Scientist: The target is primosomal replication protein N.

Target sequence: MIVSQENCLVLIGEVVRTPKQSTSPAGISHSQFSIDHKSIQNEAGMNRQAFVRIQVVATGDLSHLTRELIAGNVVKVTGFINRHESRNGNPLLALHAQQIEMIN

Starting nanobody, numbered sequentially along the chain: QLQLQESGPGLVKPSETLSLTCTVSGGSIGILRYWWGWIRQPPGKGLEWIGHIYSSGRTEYNPSLENRVTISVDTSKNQFSLKLSSVTAADTAVYYCARNDSNSKRIRSVLFDYRGQGTLVTVSS

Modelled complex:
């Protein structure tokens, strides 16, 4: 049995603005959008606010499906996190979506 | 394992509204990849596509029925529904709910990857 390296993020958030569609020079479709997550989490027995905006990247067939999303939609995104390339060289994290589910 | 189950009254009076609900189990109706549809088979006839709905709420309907049809989705209940207004005896049929993959070229089609058992709805006084 091969034990896979775990990299799984499931996050519910509100779509900030309509996803931006693009196509790479190799012809691979991409979609980028951000979600705002807010929650109250238990941390060491105390309530802690979690508030984060994260960029979501959808690739291939999934990217086309994101055309259904508009600002204010609440989605559950399942995927993995990876380093995202930045024009100014700063490392950014992105949630690479494997599945997107409408919650609202 | 995904299952779709139709529910609703089996008898509807002429001029009233036929209302059916499809309950989805073993999978989420909110997943963007899929669209959710209704088809029917009148007695002695072939299958007829009624319409479908995306998780977003966007719909497409058979042009012959579109002025009488409403399909809706409730992601919180994992259900989608059909309302067909002003029914006549011609609307008597077995009604099926179904799922299809959005990557399919079979838009406006009776071909689906999953379909319920069907429920007979009779329009009669």
């Amino acid at each position: 049995m091969i034990v896979s390296q775990e990299n799984c993020l499931v996050l519910i958030g509100e779509v900030v603005r309509t996803p931006k569609q693009s196509t790479s020079p190799a012809g691979i479709s991409h979609s980028q959008f951000s979600i705002d997550h807010k929650s109250i989490q238990n941390e060491a027995g105390m309530n802690r606010q979690a508030f984060v905006r994260i960029q979501v990247v959808a690739t291939g067939d999934l990217s086309h499906l994101t055309r259904e999303l508009i600002a204010g939609n609440v989605v559950k995104v399942t995927g993995f996190i990876n380093r995202h390339e930045s024009r100014n060289g700063n490392p950014l994290l992105a949630l690479h979506a494997q599945q997107i589910e409408m919650i609202n | 394992q995904l299952q779709l189950q139709e529910s609703g009254p089996g008898l509807v009076k002429p001029s009233e509204t036929l209302s059916l609900t499809c309950t989805v189990s073993g999978g989420s109706i909110g997943i963007l990849r899929y669209w959710w549809g209704w088809i029917r088979q009148p007695p002695g006839k072939g299958l007829e596509w009624i319409g479908h709905i995306y998780s977003s709420g966007r719909t497409e309907y058979n042009p012959s029925l579109e002025n009488r049809v409403t399909i809706s989705v409730d992601t919180s209940k994992n259900q989608f529904s059909l309302k067909l207004s002003s029914v006549t005896a011609a609307d008597t049929a077995v009604y099926y709910c179904a799922r299809n993959d959005s990557n399919s070229k079979r838009i406006r089609s009776v071909l689906f990857d999953y379909r319920g058992q069907g429920t007979l709805v009779t329009v009669s006084s």

Colleague: All structures and mutation effects here are inferred from computed predictions, not measured.

Scientist: I'm deciding whether to order the Gly30Val/Arg33Val design. Is it predicted to bind better or worse than the start?

Colleague: Worse; predicted binding drops. In the binder's CDR1, Gly30 makes a backbone-to-backbone hydrogen bond with target Met102, and Arg33 grazes target Leu65. The mutant has no reliable placement, so neither mutation can be singled out. The start remains the running best.

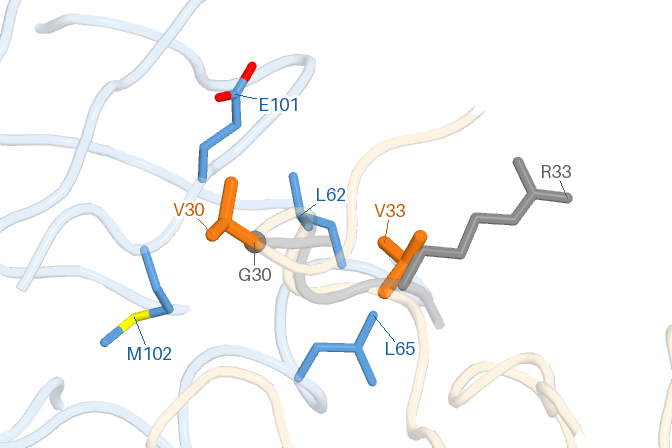
Gly30Val/Arg33Val near target Leu62, Leu65, Glu101 and Met102, with old side chains gray, new ones orange and target residues blue. Only one of the repeated predictions is pictured each time, with dashes for its possible hydrogen bonds; a bond that most other predictions lack is treated as absent in the text.

Scientist: Would you expect Ser55Ala to bind more weakly than the running best, or more strongly?

Colleague: More strongly, by the prediction. Ser55 in CDR2 rests against target Met102, while alanine only brushes it. The lighter contact doesn't explain the gain, though shedding a hydroxyl beside a greasy methionine may help. Ala55 carries forward.

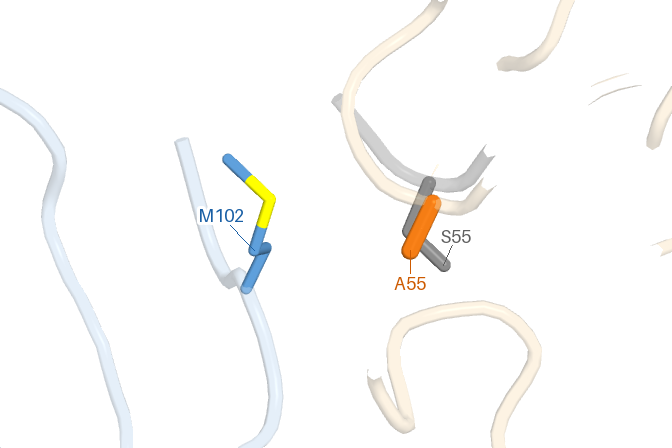
Ser55Ala beside target Met102.

Scientist: Rate Leu32Met/Ser56Leu: helps, hurts or neutral?

Colleague: It hurts predicted binding. Binder Leu32 sits against target Leu65, Ile100 and Met102, and its backbone hydrogen-bonds to that of Ile100. Binder Ser56 hydrogen-bonds to target Glu68. The mutant's position is uncertain, but leucine has no hydroxyl to offer that glutamate, and flexible methionine may fit the hydrophobic patch less well.

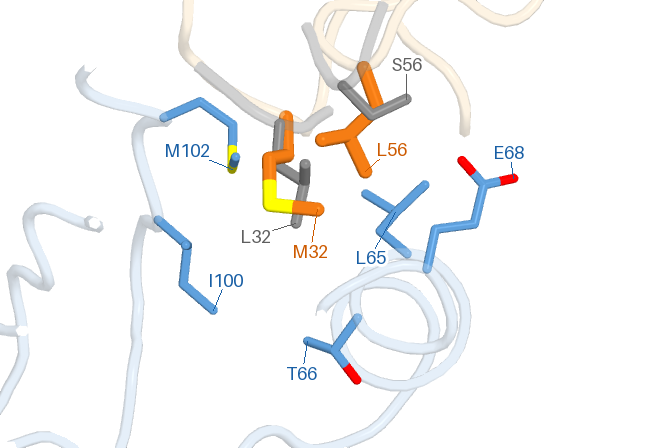
Leu32Met/Ser56Leu with target Leu65, Thr66, Glu68, Ile100 and Met102.

Scientist: Would Ile29Val/Asn103Ala come out better or worse than the running best?

Colleague: Better, as modelled. Binder position 29 in CDR1 has no stable target contact either way. In CDR3, Asn103 skims target Asp61, and alanine makes no lasting contact. These contacts don't account for the improvement or show which mutation matters. Both join the running best.

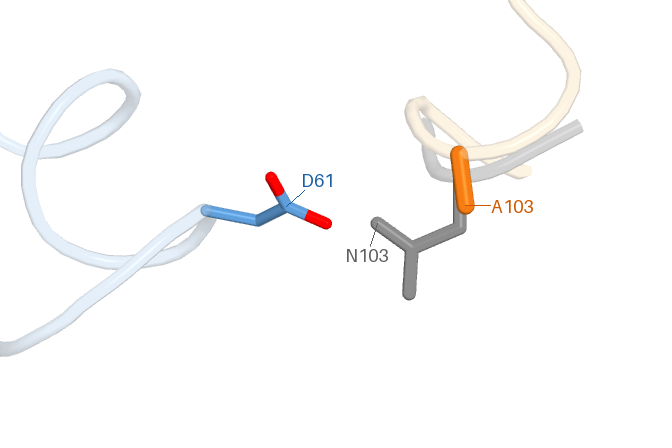
Asn103Ala near target Asp61.

Scientist: Suppose I order Ile31Arg/Leu32Ile. Does predicted binding improve or drop?

Colleague: It drops. Binder Ile31 lies against target Gln99 and Glu101; arginine keeps both and adds a hydrogen bond to Gln99. Isoleucine at 32 keeps the backbone bond but trades target Leu69 for Leu62. The binder's framework Thr75 also shifts its hydrogen bond from the backbone of target Ile103 to that of Asn104. Perhaps a beta-branched residue suits the patch less well, but the mutations aren't separated.

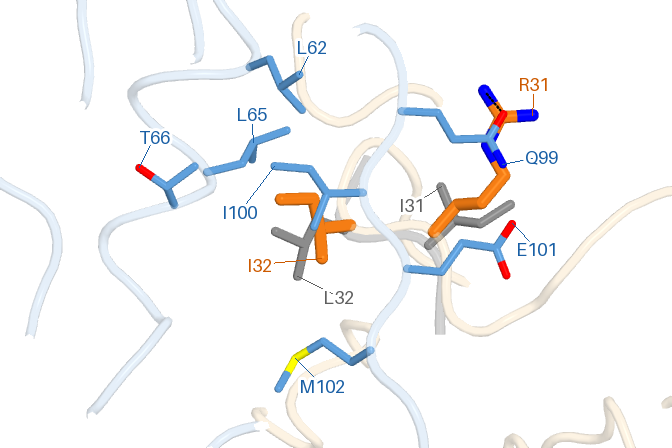
Ile31Arg/Leu32Ile among target Leu62, Leu65, Gln99, Ile100, Glu101 and Met102.

Scientist: Is Gly30Asp/Ile31Trp expected to bind more weakly or more strongly?

Colleague: Far more weakly, the prediction says. Binder Gly30 bonds to the target's Met102 backbone and Ile31 leans on target Gln99 and Glu101, whereas the mutant finds no convincing arrangement. Aspartate might repel Glu101, and tryptophan might crowd the target strand.

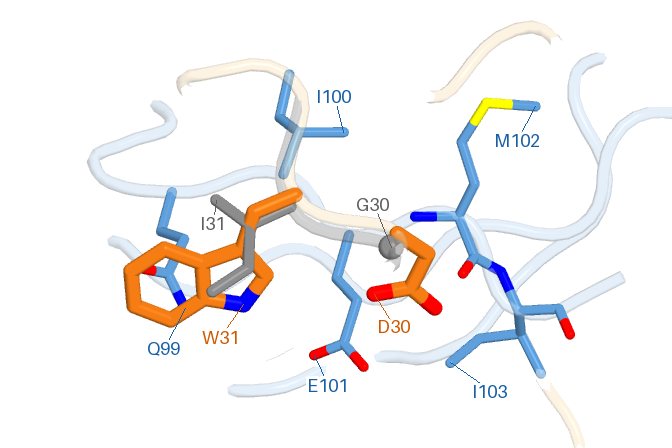
Gly30Asp/Ile31Trp laid onto the earlier design's pose, beside target Gln99 through Ile103.

Scientist: Does Gly30His alone help, hurt or change nothing?

Colleague: It hurts badly in the prediction. With glycine, the binder's backbone pairs with target Met102; with histidine, no dependable complex emerges. This isolates position 30. Glycine's tiny size and backbone freedom probably let the loop approach the target comfortably.

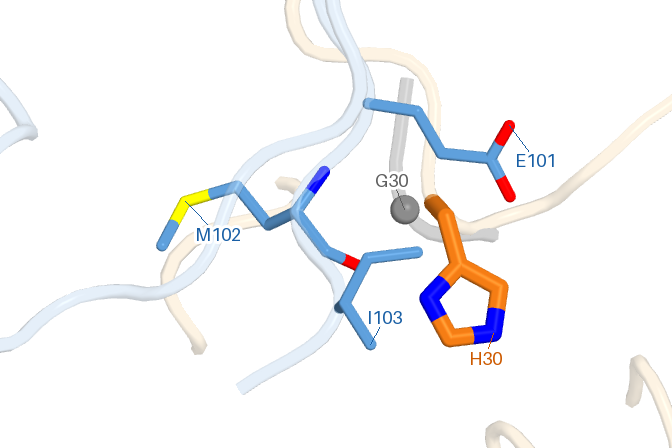
Gly30His beside target Glu101, Met102 and Ile103.

Scientist: Would Ile31Pro/Ser56Thr fare better or worse than the running best?

Colleague: Worse, as computed. Proline at binder position 31 keeps target Glu101 but loses Gln99, and binder Ser28 loses its hydrogen bond to Glu101. Threonine at 56 preserves the bond to target Glu68 and adds contact with Met102. The losses lie in CDR1, suggesting that proline distorts the loop, though threonine could contribute.

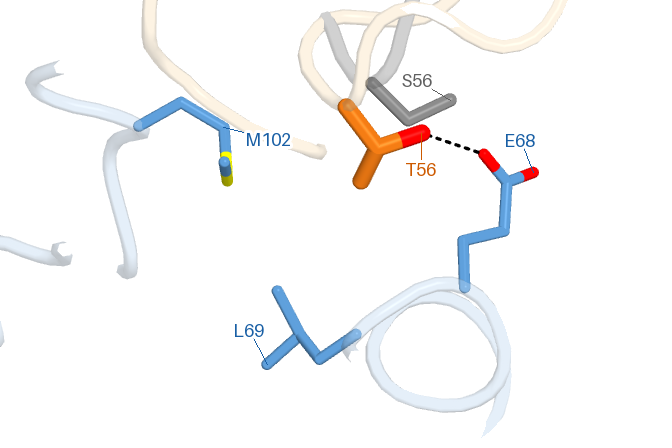
Ser56Thr with target Glu68, Leu69 and Met102.

Scientist: I'm considering ordering Leu32Asp/Arg58Ile. Is its predicted binding better or worse?

Colleague: Much worse; predicted binding falls sharply. Binder Leu32 nestles among target Leu65, Leu69, Ile100 and Met102, and Arg58 in CDR2 forms a salt bridge with target Glu68. The mutant can't be placed with confidence. It plausibly pays twice, by putting a charge into a hydrophobic patch and by removing a charge pair.

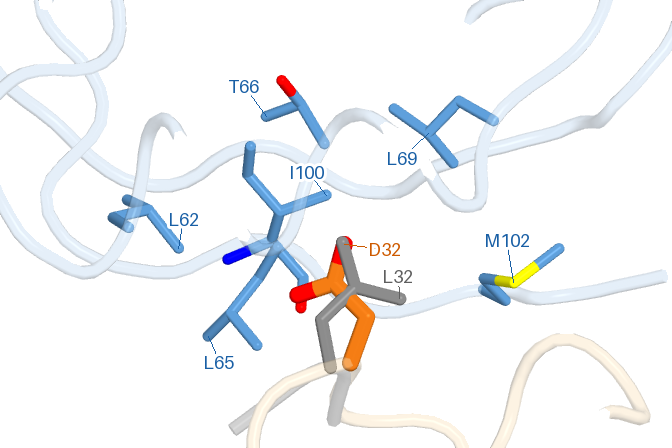
Leu32Asp laid onto the earlier design's pose, among target Leu62, Leu65, Leu69, Ile100 and Met102.

Scientist: Should I expect weaker or stronger binding from Gly30Arg/Ser102Phe?

Colleague: Weaker is the prediction. Arginine keeps glycine's backbone bond to target Met102, and phenylalanine in CDR3 presses on target Leu65, which serine hardly reaches. Binder Leu32 also gains contact with target Glu68. However, hydrogen bonds vanish from binder Ser28 to target Glu101 and from binder Thr75 to target Ile103. Accommodating a side chain at 30 may unsettle the surroundings.

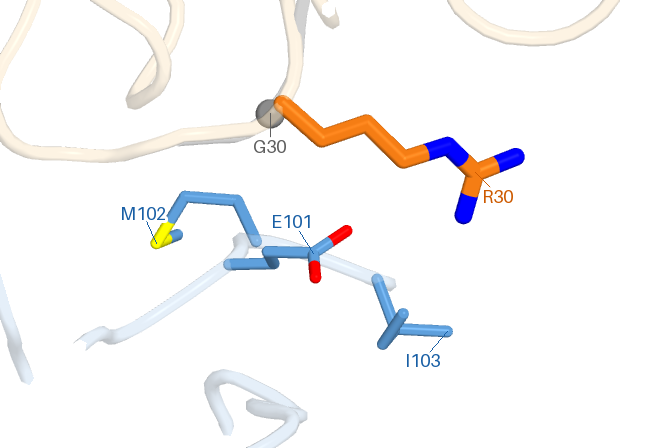
Gly30Arg beside target Glu101, Met102 and Ile103.

Scientist: How does Ala55Ile rate: helpful, harmful or neutral?

Colleague: Harmful, as modelled. In the running best, Ala55 now sits against target Met102, and so does isoleucine, so the contacts give no explanation. The larger, branched side chain may be too bulky here.

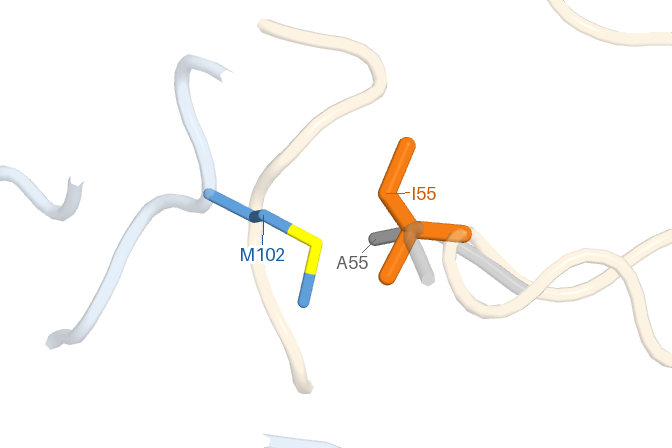
Ala55Ile beside target Met102.

Scientist: Would Arg58Gly/Ser102Asp be better or worse than the running best?

Colleague: It's predicted to be worse. Glycine at binder position 58 reduces the salt bridge with target Glu68 to a faint touch. Aspartate at 102 lies closer against target Leu65 than serine does, and binder Leu32 loses target Leu69. Either the missing charge pair or a carboxylate against leucine could be responsible.

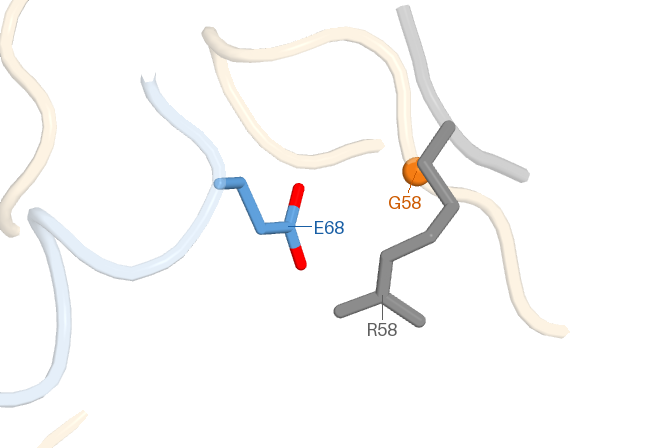
Arg58Gly near target Glu68.

Scientist: If I order Arg33Asp, should I expect better or worse binding?

Colleague: Worse; computed binding declines. Binder Arg33 only grazes target Leu65, while aspartate settles against it, and binder Thr75 loses its bond to the target's Ile103 backbone. A short acidic side chain is probably a poor partner for leucine, so closer contact needn't help.

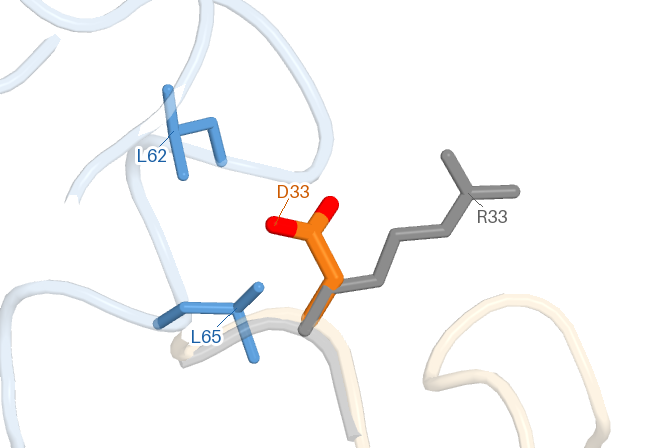
Arg33Asp near target Leu62 and Leu65.

Scientist: Is Ala55Pro predicted to bind more weakly or more strongly?

Colleague: More strongly, according to the prediction. Both residues lie against target Met102, so the contacts don't distinguish them. Proline is nonpolar, more compact than isoleucine, and may steady the CDR2 turn. Pro55 goes into the running best.

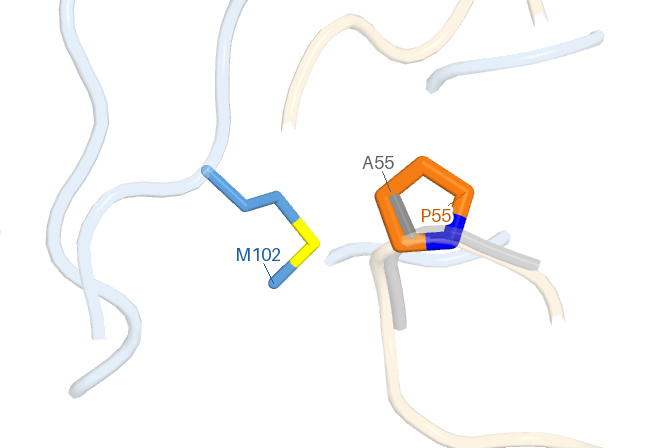
Ala55Pro beside target Met102.

Scientist: Rate Leu111Asp: helps, hurts or neutral?

Colleague: Neutral; predicted binding is about the same. This CDR3 position has no consistent target contact with either residue, which may be why it tolerates such different chemistry. The running best keeps leucine.

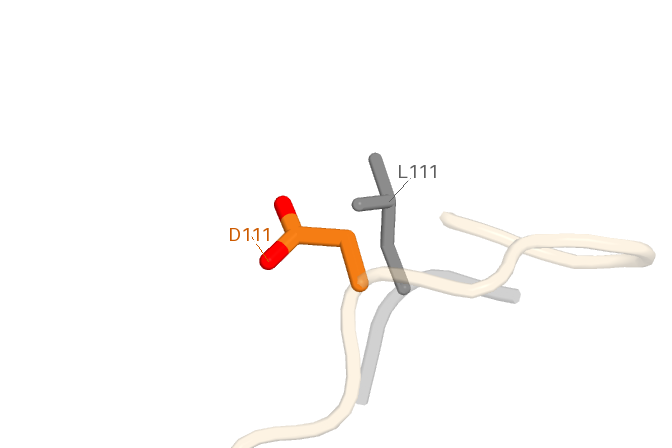
Leu111Asp, with no target residue close enough to be drawn.

Scientist: Would Gly30Lys/Ser56Tyr do better or worse than the running best?

Colleague: Far worse, as predicted. Binder Gly30 bonds to the target's Met102 backbone, while Ser56 bonds to target Glu68 and touches Met102. The mutant has no trustworthy placement. Two large side chains probably overcrowd these close approaches, though their shares of the loss are unknown.

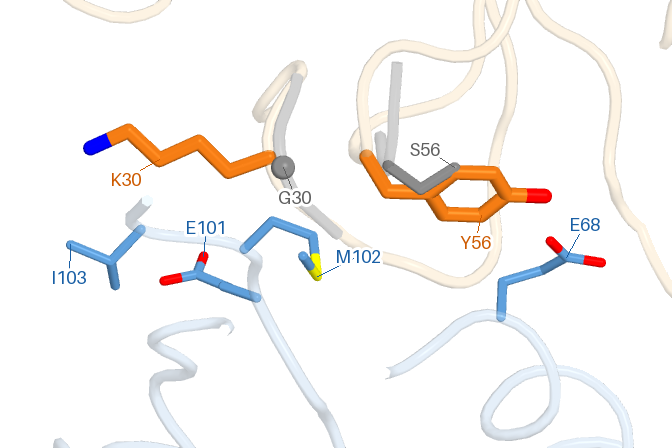
Gly30Lys/Ser56Tyr with target Glu68, Glu101, Met102 and Ile103.

Scientist: I'm weighing an order for Trp35Val/Ser102Ala. Is it expected to bind better or worse?

Colleague: Better; predicted binding improves. Binder position 35 makes no stable target contact before or after. Alanine at 102 rests on target Leu65, which serine only brushes, and binder Ala103 now meets target Asp61. A methyl group may suit that leucine, but Val35 could also act indirectly on loop shape. Both mutations carry forward.

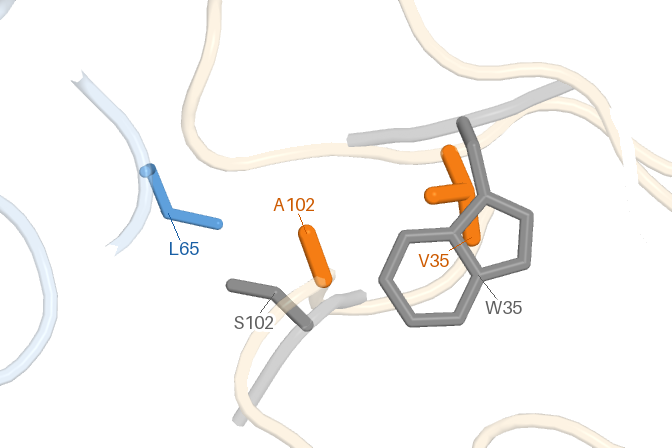
Trp35Val/Ser102Ala with target Leu65.

Scientist: Which design is best overall?

Colleague: The one carrying Ile29Val/Trp35Val/Ser55Pro/Ser102Ala/Asn103Ala. It ranks far above the start, and its predicted interface is moderately confident.

Its sequence: QLQLQESGPGLVKPSETLSLTCTVSGGSVGILRYVWGWIRQPPGKGLEWIGHIYPSGRTEYNPSLENRVTISVDTSKNQFSLKLSSVTAADTAVYYCARNDAASKRIRSVLFDYRGQGTLVTVSS

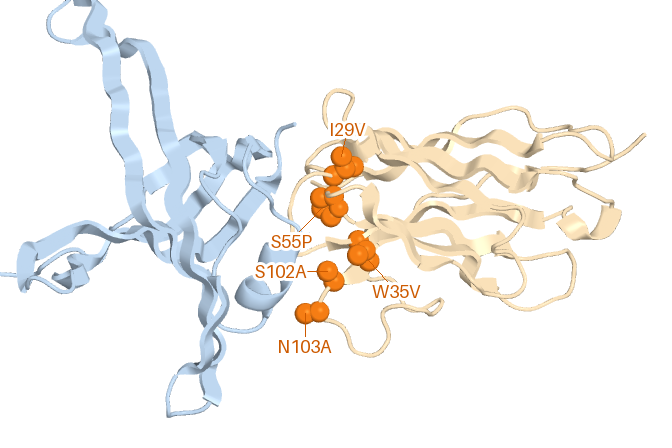
The whole final complex, with the target pale blue, the binder pale orange and side chains that differ from the start as orange spheres.

Scientist: What does this target want from a binder?

Colleague: The predictions favor a CDR1 that pairs its backbone with target Ile100 and Met102. On the binder, that means glycine at 30, isoleucine at 31 against target Gln99 and Glu101, and leucine at 32 in the hydrophobic patch around target Leu65. Binder Ser28 and Thr75 add hydrogen bonds to target Glu101 and the target's C-terminal backbone, respectively.

In CDR2, they favor a compact nonpolar residue at 55, proline above alanine, beside target Met102, with Ser56 and Arg58 offering target Glu68 a hydroxyl and a positive charge. In CDR3, alanines at 102 and 103 meet target Leu65 and Asp61, though neither is assessed alone.

They argue against replacing the binder's Gly30, or placing isoleucine at 55 or aspartate at 33. Less directly, from paired mutations, they also discourage bulk at 56, giving up the Arg58 salt bridge and putting a charge in place of Leu32.